An antibody Fv against the SUI1 domain of Tma22

A helical surface that mixes greasy side chains with lysines and glutamates poses a chemical problem: a binder must cover the hydrophobic parts without stranding the charges away from water. The target here is the SUI1 domain of translation machinery-associated protein 22 from Aspergillus clavatus. Every structure and every gain or loss described is a computational estimate, not a measurement.

Target sequence: VQIKRVERNKRKHVTVITGLEVHGLENKKVAKELGKKFATGSSVTKSPAGVEEITVQGDVSEDVQEWLLEVY

Starting Fv: VH: QVQLVQSGSEVKKPGASVKVSCKASGYDFKWYTISWVRQAPGQGLEWMGWIWSLFDLQKYGNNLQGRVTVTTDTSTATAYMEVRSLTSDDTAVYYCARGGGFGGGGGLAVWGQGTLVTVSS VL: DVVMTQSPLSLPVTLGQPASISCRSSQSLVASFGNNYLNWFQQRPGQSPRRLIYKASNRDSGVPDRFSGSGSGTTFTLKISRVEAEDVGIYYCMQNLQSPPTFGQGTKVEIK

Structure prediction before any mutation:
């Protein structure tokens, strides 16, 4: 599992999550719940390598890491 | 406040099963895992497994995976842990504890009062 | 599994004096954002464990400030600046970075 904070511009960030599938988590469900929890945009996309990614608007990377810690 | 209340102590014979309940209150139950930890008399703590009702997902500790089942009833905010094929080595206090979730580092922040399970012939 | 080793296993202390408990892990407990996922628990006689410290150095709400945690990587310390009678019990470290979470053997603190 990788959780990255990506800066889009000054003070605007997104949080990108990969690798949840190997632990039995469904990316669409995780994205939906994160969007609800943080009241923000959250979606599933594919990288150029075909790997599904969850993108959550905002800098919530540490919160997400702790939320998923026991999974991985 | 956040609270985990477990079912009462049990005395079982070898070969039986035991099911311990853990009722949660004071927080959004589905959002956090519930872990189960046991402690044999005079011994240390052994993590047994967890369940996450939000994702209908569970994981188990090594050596116990074949005999332990964890479940939840989200409508009553209750977690259950069952150990099958009990032996005297399973005599222990069994704890539930709230694990993963937002804030607090994810590491077993709140514990139930414990349930003593005694296995004797 | 990550092996957690505590020392000492028995710690007789004098009231009002400092106490120190060490915990070592077989693998680094540093996560990708720099946090160390090491916890300290207190178990008073006849009671459930109570978390004192999370992420190596963060004190839980309601935990007296005489308790402090430090360390990083593989070596961690719990300190009690002035031991009080209610501090008697068994103290455990636990890592929650890698599955399964694993505990140290415990350190029994008692008043001599």
């Amino acid at each position: 599992v990788q959780i990255k904070r990506v800066e889009r511009n000054k003070r605007k960030h997104v949080t990108v999550i990969t690798g949840l599938e190997v632990h039995g988590l469904e990316n669409k469900k995780v994205a939906k719940e994160l969007g609800k929890k943080f009241a923000t945009g959250s979606s599933v996309t594919k990288s150029p390598a075909g790997v599904e990614e969850i993108t959550v608007q905002g800098d919530v990377s540490e919160d997400v890491q702790e939320w998923l810690l026991e999974v991985y | 406040q956040v609270q985990l209340v477990q079912s009462g102590s049990e005395v079982k014979k070898p070969g039986a099963s035991v099911k311990v309940s853990c009722k949660a209150s004071g927080y959004d139950f589905k959002w956090y895992t519930i872990s189960w930890v046991r402690q044999a008399p005079g011994q240390g703590l052994e993590w047994m497994g967890w369940i996450w009702s939000l994702f209908d997902l569970q994981k188990y500790g090594n050596n116990l995976q074949g005999r332990v089942t964890v479940t939840t009833d989200t409508s009553t905010a209750t977690a259950y842990m069952e150990v099958r094929s009990l032996t005297s080595d399973d005599t222990a206090v069994y704890y539930c504890a709230r694990g993963g979730g937002f804030g607090g580092g994810g590491g077993l922040a709140v514990w139930g009062q414990g349930t003593l399970v005694t296995v004797s012939s | 599994d990550v092996v957690m080793t505590q020392s000492p296993l028995s710690l007789p202390v004098t009231l009002g004096q400092p106490a120190s408990i060490s915990c070592r892990s077989s693998q680094s407990l540093v996560a990708s954002f720099g946090n160390n996922y090491l916890n300290w628990f207190q178990q008073r006689p006849g009671q459930s464990p109570r978390r004192l410290i999370y992420k190596a150095s963060n004190r839980d709400s309601g935990v007296p400030d005489r308790f402090s945690g430090s360390g990083s990587g593989t070596t961690f310390t719990l300190k009690i600046s002035r031991v009080e009678a209610e501090d008697v019990g068994i103290y455990y470290c636990m890592q929650n970075l890698q599955s399964p979470p694993t505990f140290g053997q415990g350190t029994k603190v008692e008043i001599k």

Binder residues carry H: or L: for the heavy or light chain, and target residues have no prefix. Numbering runs sequentially along each chain, not by an antibody scheme. Each variant is made from the incumbent, the best design so far, which stays unless outperformed.

The binder carrying H:L57F/H:G103S is predicted to underperform the starting design by a wide margin. H:Leu57, in CDR-H2, rests on the target's Gly24 and Leu25, while H:Gly103 grazes Glu66. The variant has no reliable pose, so crowding of that target loop by phenylalanine is only a guess.

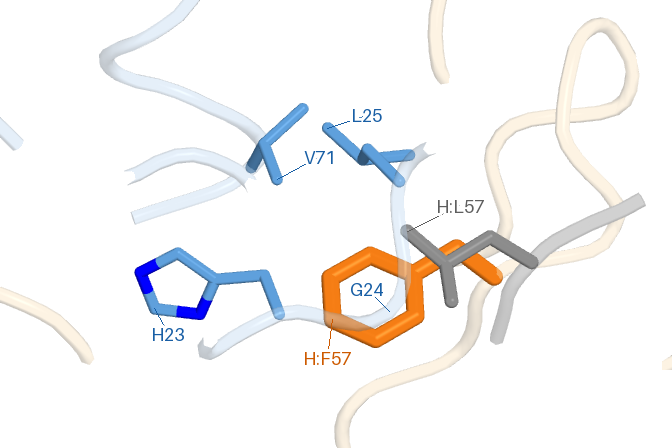
H:L57F beside His23, Gly24 and Leu25, with the old side chain gray, the new one orange and target residues blue. Throughout, dashed lines are the polar contacts of just the one model drawn; some don't hold up in repeat predictions, and the text doesn't count them.

Engineered into the incumbent, H:G106E/L:N35S/L:Y37W loosens predicted binding. L:Tyr37 hydrogen-bonds to Glu66 and lies against Leu69, whereas L:Asn35 only brushes Glu62. No clear placement emerges, but tryptophan lacks tyrosine's hydroxyl, and a glutamate at H:106 may be repelled by nearby Glu66 and Glu70.

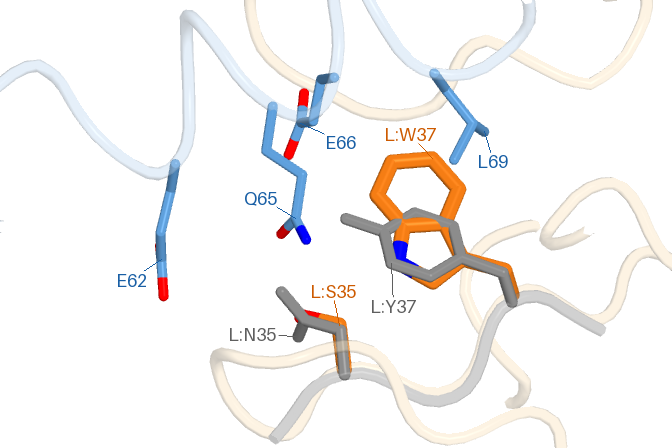
L:Y37W and L:N35S near Glu62, Glu66 and Leu69.

What H:W31N/L:A31Y/L:Y37H does to modelled binding is weaken it sharply, leaving the complex ill defined. Asparagine probably cannot cover Glu33, Lys37 and Trp67 as H:Trp31 does, and histidine may fall short of Glu66. Tyrosine also adds bulk where L:Ala31 skims Gln65.

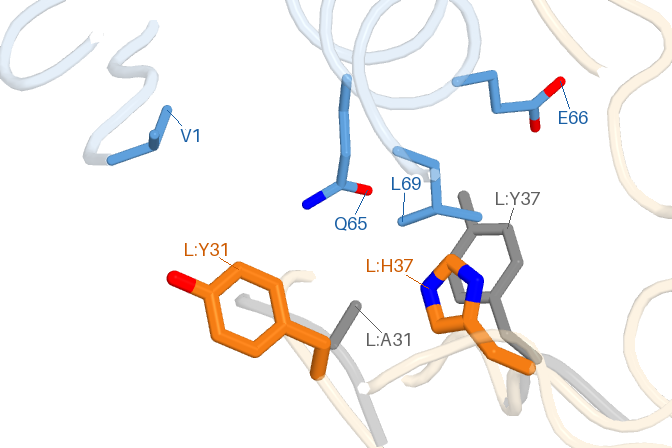
L:Y37H and L:A31Y near Gln65, Glu66 and Leu69, overlaid on the incumbent's pose.

By the calculation, H:F55S/H:F102S/H:G104K is a heavy loss for binding. H:Phe55 sits against Leu25, Lys29, Val30 and Trp67, and H:Phe102 against Lys37, Phe38, Asp63 and Trp67. Serines would strip away both rings around Trp67, which a lysine near Glu66 seems unable to offset. The variant cannot be placed with confidence.

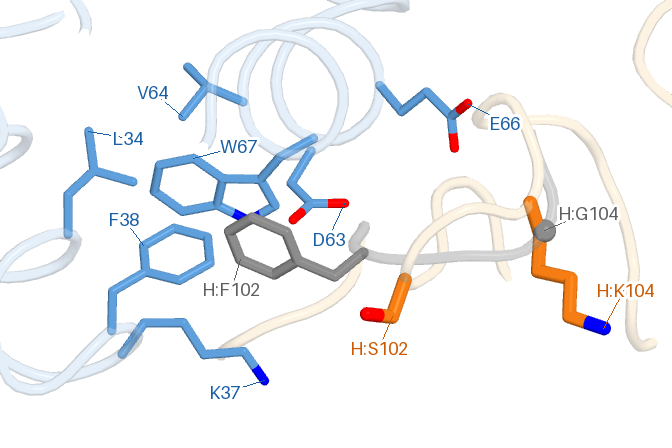
H:F102S and H:G104K near Phe38, Glu66 and Trp67, overlaid on the incumbent's pose.

Of the incumbent and the H:L54F/H:G106D variant, the better predicted binder is the incumbent, by far. H:Leu54 fits against Glu33 and Trp67, with its backbone bonded to Lys29. The new pose is uncertain; a ring may fit this spot poorly, and aspartate again brings acid toward Glu66 and Glu70.

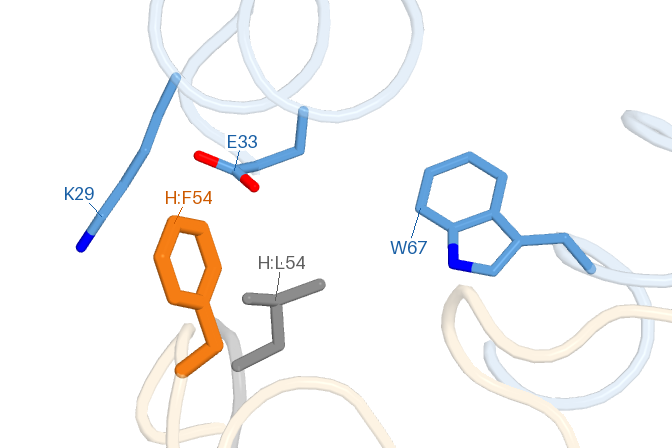
H:L54F beside Lys29, Glu33 and Trp67.

The H:G106L/L:Y37S variant, set against the incumbent, is a much weaker binder in the model and finds no dependable position. Serine is probably too short to keep tyrosine's contacts with Glu66 and Leu69, and leucine may crowd the glycine-rich CDR-H3.

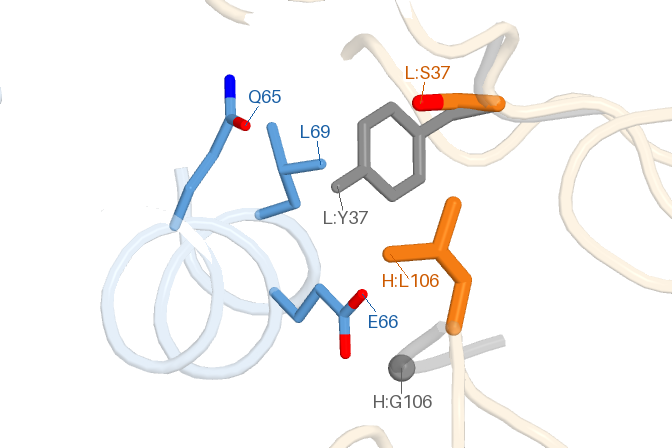
L:Y37S and H:G106L near Gln65, Glu66 and Leu69.

Carrying H:W52L/H:D56N/L:N35I, the binder is expected to fall far behind the incumbent. H:Trp52 spans Trp67, Leu68 and Val71, a patch that leucine would cover less fully. H:Asp56 has no lasting contact, and isoleucine puts a nonpolar group near Glu62. With the pose unresolved, the cause remains open.

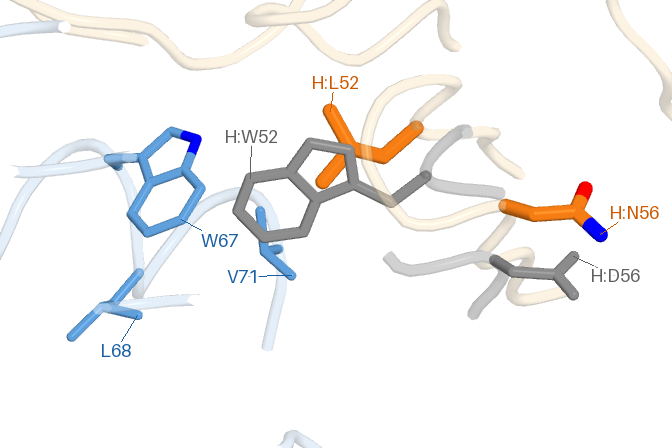
H:W52L and H:D56N, with Trp67, Leu68 and Val71.

Introducing H:F55L/H:G101N/L:S99A greatly loosens computed binding, and no convincing pose forms. Leucine keeps H:55 hydrophobic but may not fill the space between Leu25, Val30 and Trp67. H:Gly101, near Glu66 and Trp67, and L:Ser99, near Glu70 and Tyr72, make only glancing contacts, though either change could contribute.

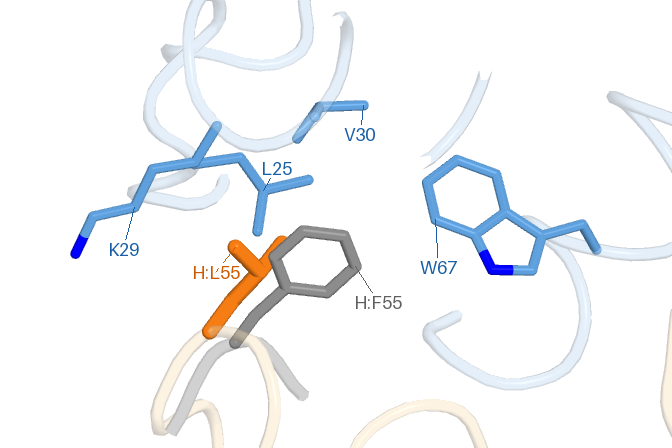
H:F55L among Leu25, Lys29, Val30 and Trp67.

The predicted effect of H:G101T/L:S32G/L:N96E is to weaken binding severely. Glycine removes the hydroxyl with which L:Ser32 bonds to Gln65, and glutamate adds charge where L:Asn96 brushes Leu69, next to Glu70. Threonine may also restrict CDR-H3, but the placement is too doubtful to tell.

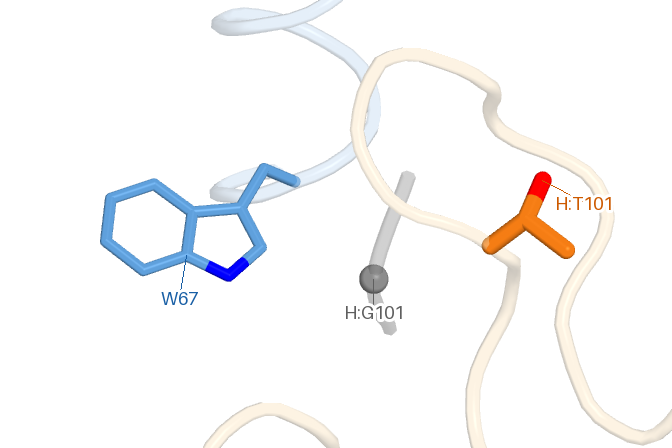
H:G101T beside Trp67, overlaid on the incumbent's pose.

In the model, H:T33R/L:N35T/L:N96S is a gain for binding. H:Thr33 bonds to Glu70, whereas arginine reaches the backbone of Trp67 and Leu69 and leans on Val71. Exposed carbonyls at the end of a helix are natural partners for its positive group. L:Thr35 turns a slight touch of Glu62 into a hydrogen bond, and L:Ser96 settles against Glu70. Elsewhere, H:Gly103 bonds to Glu66 and H:Lys30 is no longer close to the like charge of Lys36. The credit cannot be divided, and all three mutations enter the incumbent.

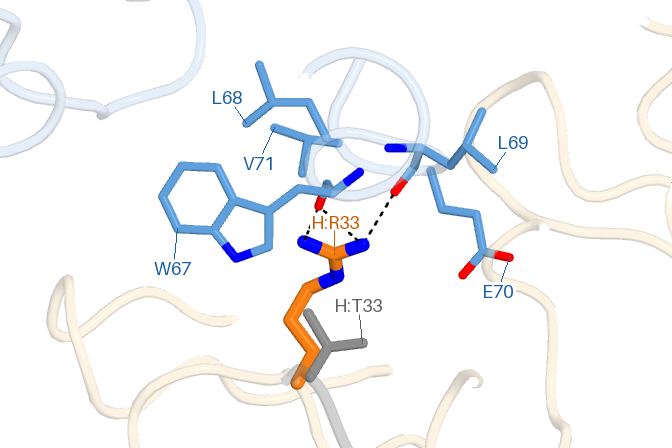
H:T33R beside Trp67, Leu69, Glu70 and Val71.

Between the new incumbent and H:L57I/L:M94K/L:S99V, the better predicted binder is the variant. Isoleucine keeps leucine's contacts with Gly24 and Leu25. L:Met94 hardly reaches Glu70, but lysine forms a salt bridge with it, plausibly compensating an acid enclosed by the interface. L:Val99 gives up serine's hydrogen bonds to the backbone of Glu70 and Tyr72 and rests against both residues. H:Gly104 also gains a backbone bond to Glu66, while H:Trp31 loses one to Trp67. The three mutations are carried forward together.

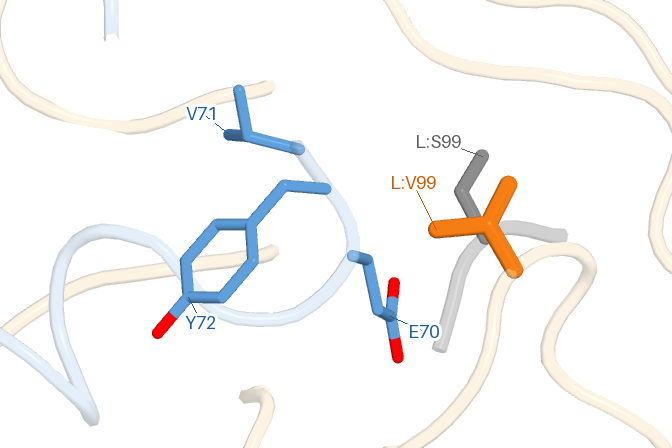
L:S99V against Glu70, Val71 and Tyr72.

Set against this incumbent, H:L54E/H:G101R/L:S32Y is a far weaker predicted binder, with no settled pose. Glutamate at H:54 would face Glu33, inviting repulsion. Arginine near Glu66 looks complementary, yet H:101 may lack room for a side chain. Tyrosine likewise enlarges L:32, which now only skims Gln65.

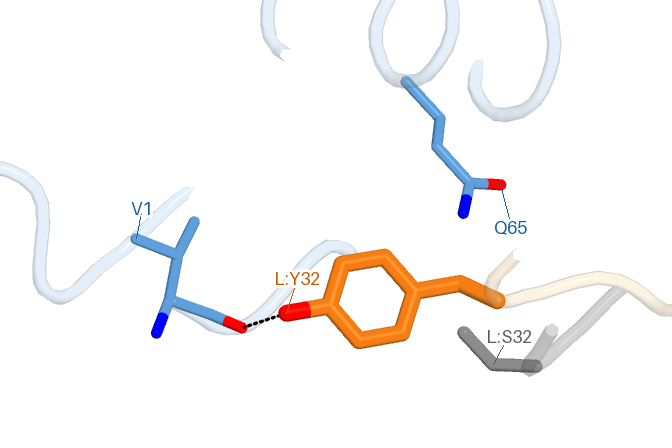
L:S32Y near Val1 and Gln65.

The binder with H:F55Y/H:F102Y/L:S96Y is computed to underperform the incumbent badly. Both phenylalanines occupy largely hydrophobic surroundings, where added hydroxyls may lack space or partners. A ring at L:96 could also disrupt serine's hydrogen bond to Glu70. No trustworthy pose distinguishes these explanations.

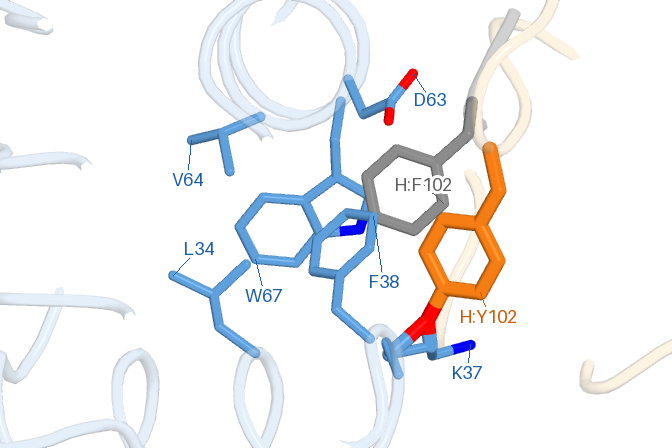
H:F102Y among Leu34, Lys37, Phe38 and Trp67.

Built into the incumbent, H:L54G/H:I57L/H:G106T loosens modelled binding. Glycine retains the backbone bond to Lys29 but loses leucine's contact with Glu33. H:Leu57 meets the same residues as isoleucine. H:Thr106 gains contact with Leu69, while nearby H:Gly104 loses its bond to Glu66. The two losses may outweigh the added packing.

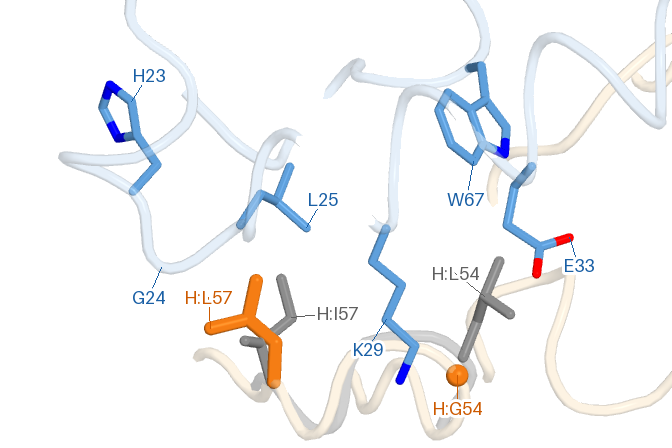
H:I57L and H:L54G near Gly24, Leu25, Lys29 and Glu33.

What H:G105A/L:F33D/L:K55A does to predicted binding is weaken it greatly, and the docking becomes uncertain. L:Phe33 covers Ile3, Ser61, Glu62 and Gln65, so aspartate would trade that cover for a charge beside Glu62. Alanine at L:55 removes a salt bridge to Glu66, and H:105 gains a methyl near Glu66 and Leu69.

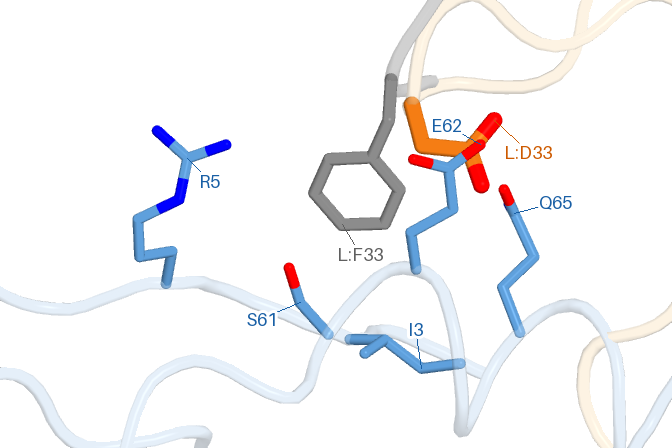
L:F33D near Ile3, Ser61, Glu62 and Gln65, overlaid on the incumbent's pose.

By computation, H:W31Y/L:A31G is a gain for binding. Tyrosine exchanges tryptophan's packing on Glu33, Lys37 and Trp67 for a hydrogen bond to Lys36; a ring with a polar tip may suit this charged edge. L:Gly31, like alanine, scarcely meets Gln65, but neighbouring L:Ser32 now bonds to it through the backbone. H:Phe102 also reaches Leu34. Both mutations are kept.

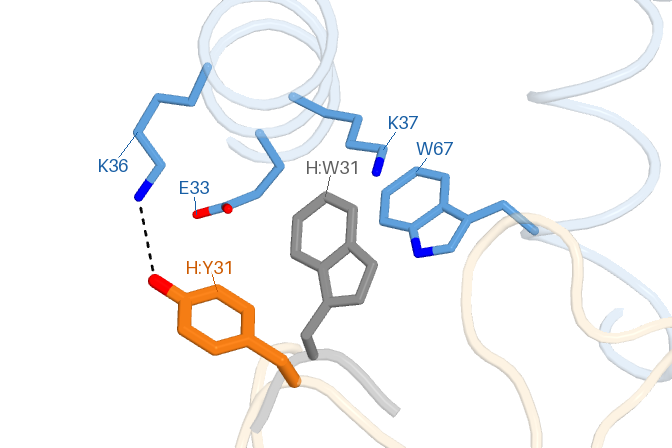
H:W31Y near Glu33, Lys36, Lys37 and Trp67.

The best design overall therefore combines H:W31Y/H:T33R/H:L57I with L:A31G/L:N35T/L:M94K/L:N96S/L:S99V. It has a confidently modelled interface and is predicted to bind far better than the start.

Final Fv: VH: QVQLVQSGSEVKKPGASVKVSCKASGYDFKYYRISWVRQAPGQGLEWMGWIWSLFDIQKYGNNLQGRVTVTTDTSTATAYMEVRSLTSDDTAVYYCARGGGFGGGGGLAVWGQGTLVTVSS VL: DVVMTQSPLSLPVTLGQPASISCRSSQSLVGSFGTNYLNWFQQRPGQSPRRLIYKASNRDSGVPDRFSGSGSGTTFTLKISRVEAEDVGIYYCKQSLQVPPTFGQGTKVEIK

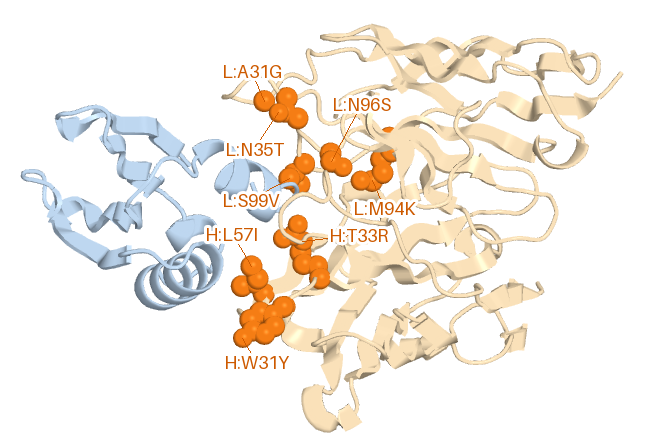
The final complex, with the target pale blue, the binder pale orange and side chains that differ from the start as orange spheres.

The predictions favor a hydrophobic core around the target's Trp67, supplied by H:Trp52, H:Phe55 and H:Phe102. Aliphatic residues at H:54 and H:57 flank it, and L:Phe33 covers a separate patch at Ile3. Around the core they favor positive or hydrogen-bonding groups: L:Lys55 for Glu66, L:Lys94 and L:Ser96 for Glu70, L:Thr35 for Glu62, H:Tyr31 for Lys36, and H:Arg33 for the backbone at the helix end. L:Tyr37 lies over Glu66 and Leu69, and L:Val99 against Glu70 and Tyr72.

They disfavor variants that shrink or hydroxylate the core rings, replace L:Tyr37, place acids near the target's glutamates, or add side chains to the CDR-H3 glycines, two of which bond to Glu66 through their backbones. Because every mutation arrives in company, these preferences are inferred from combinations.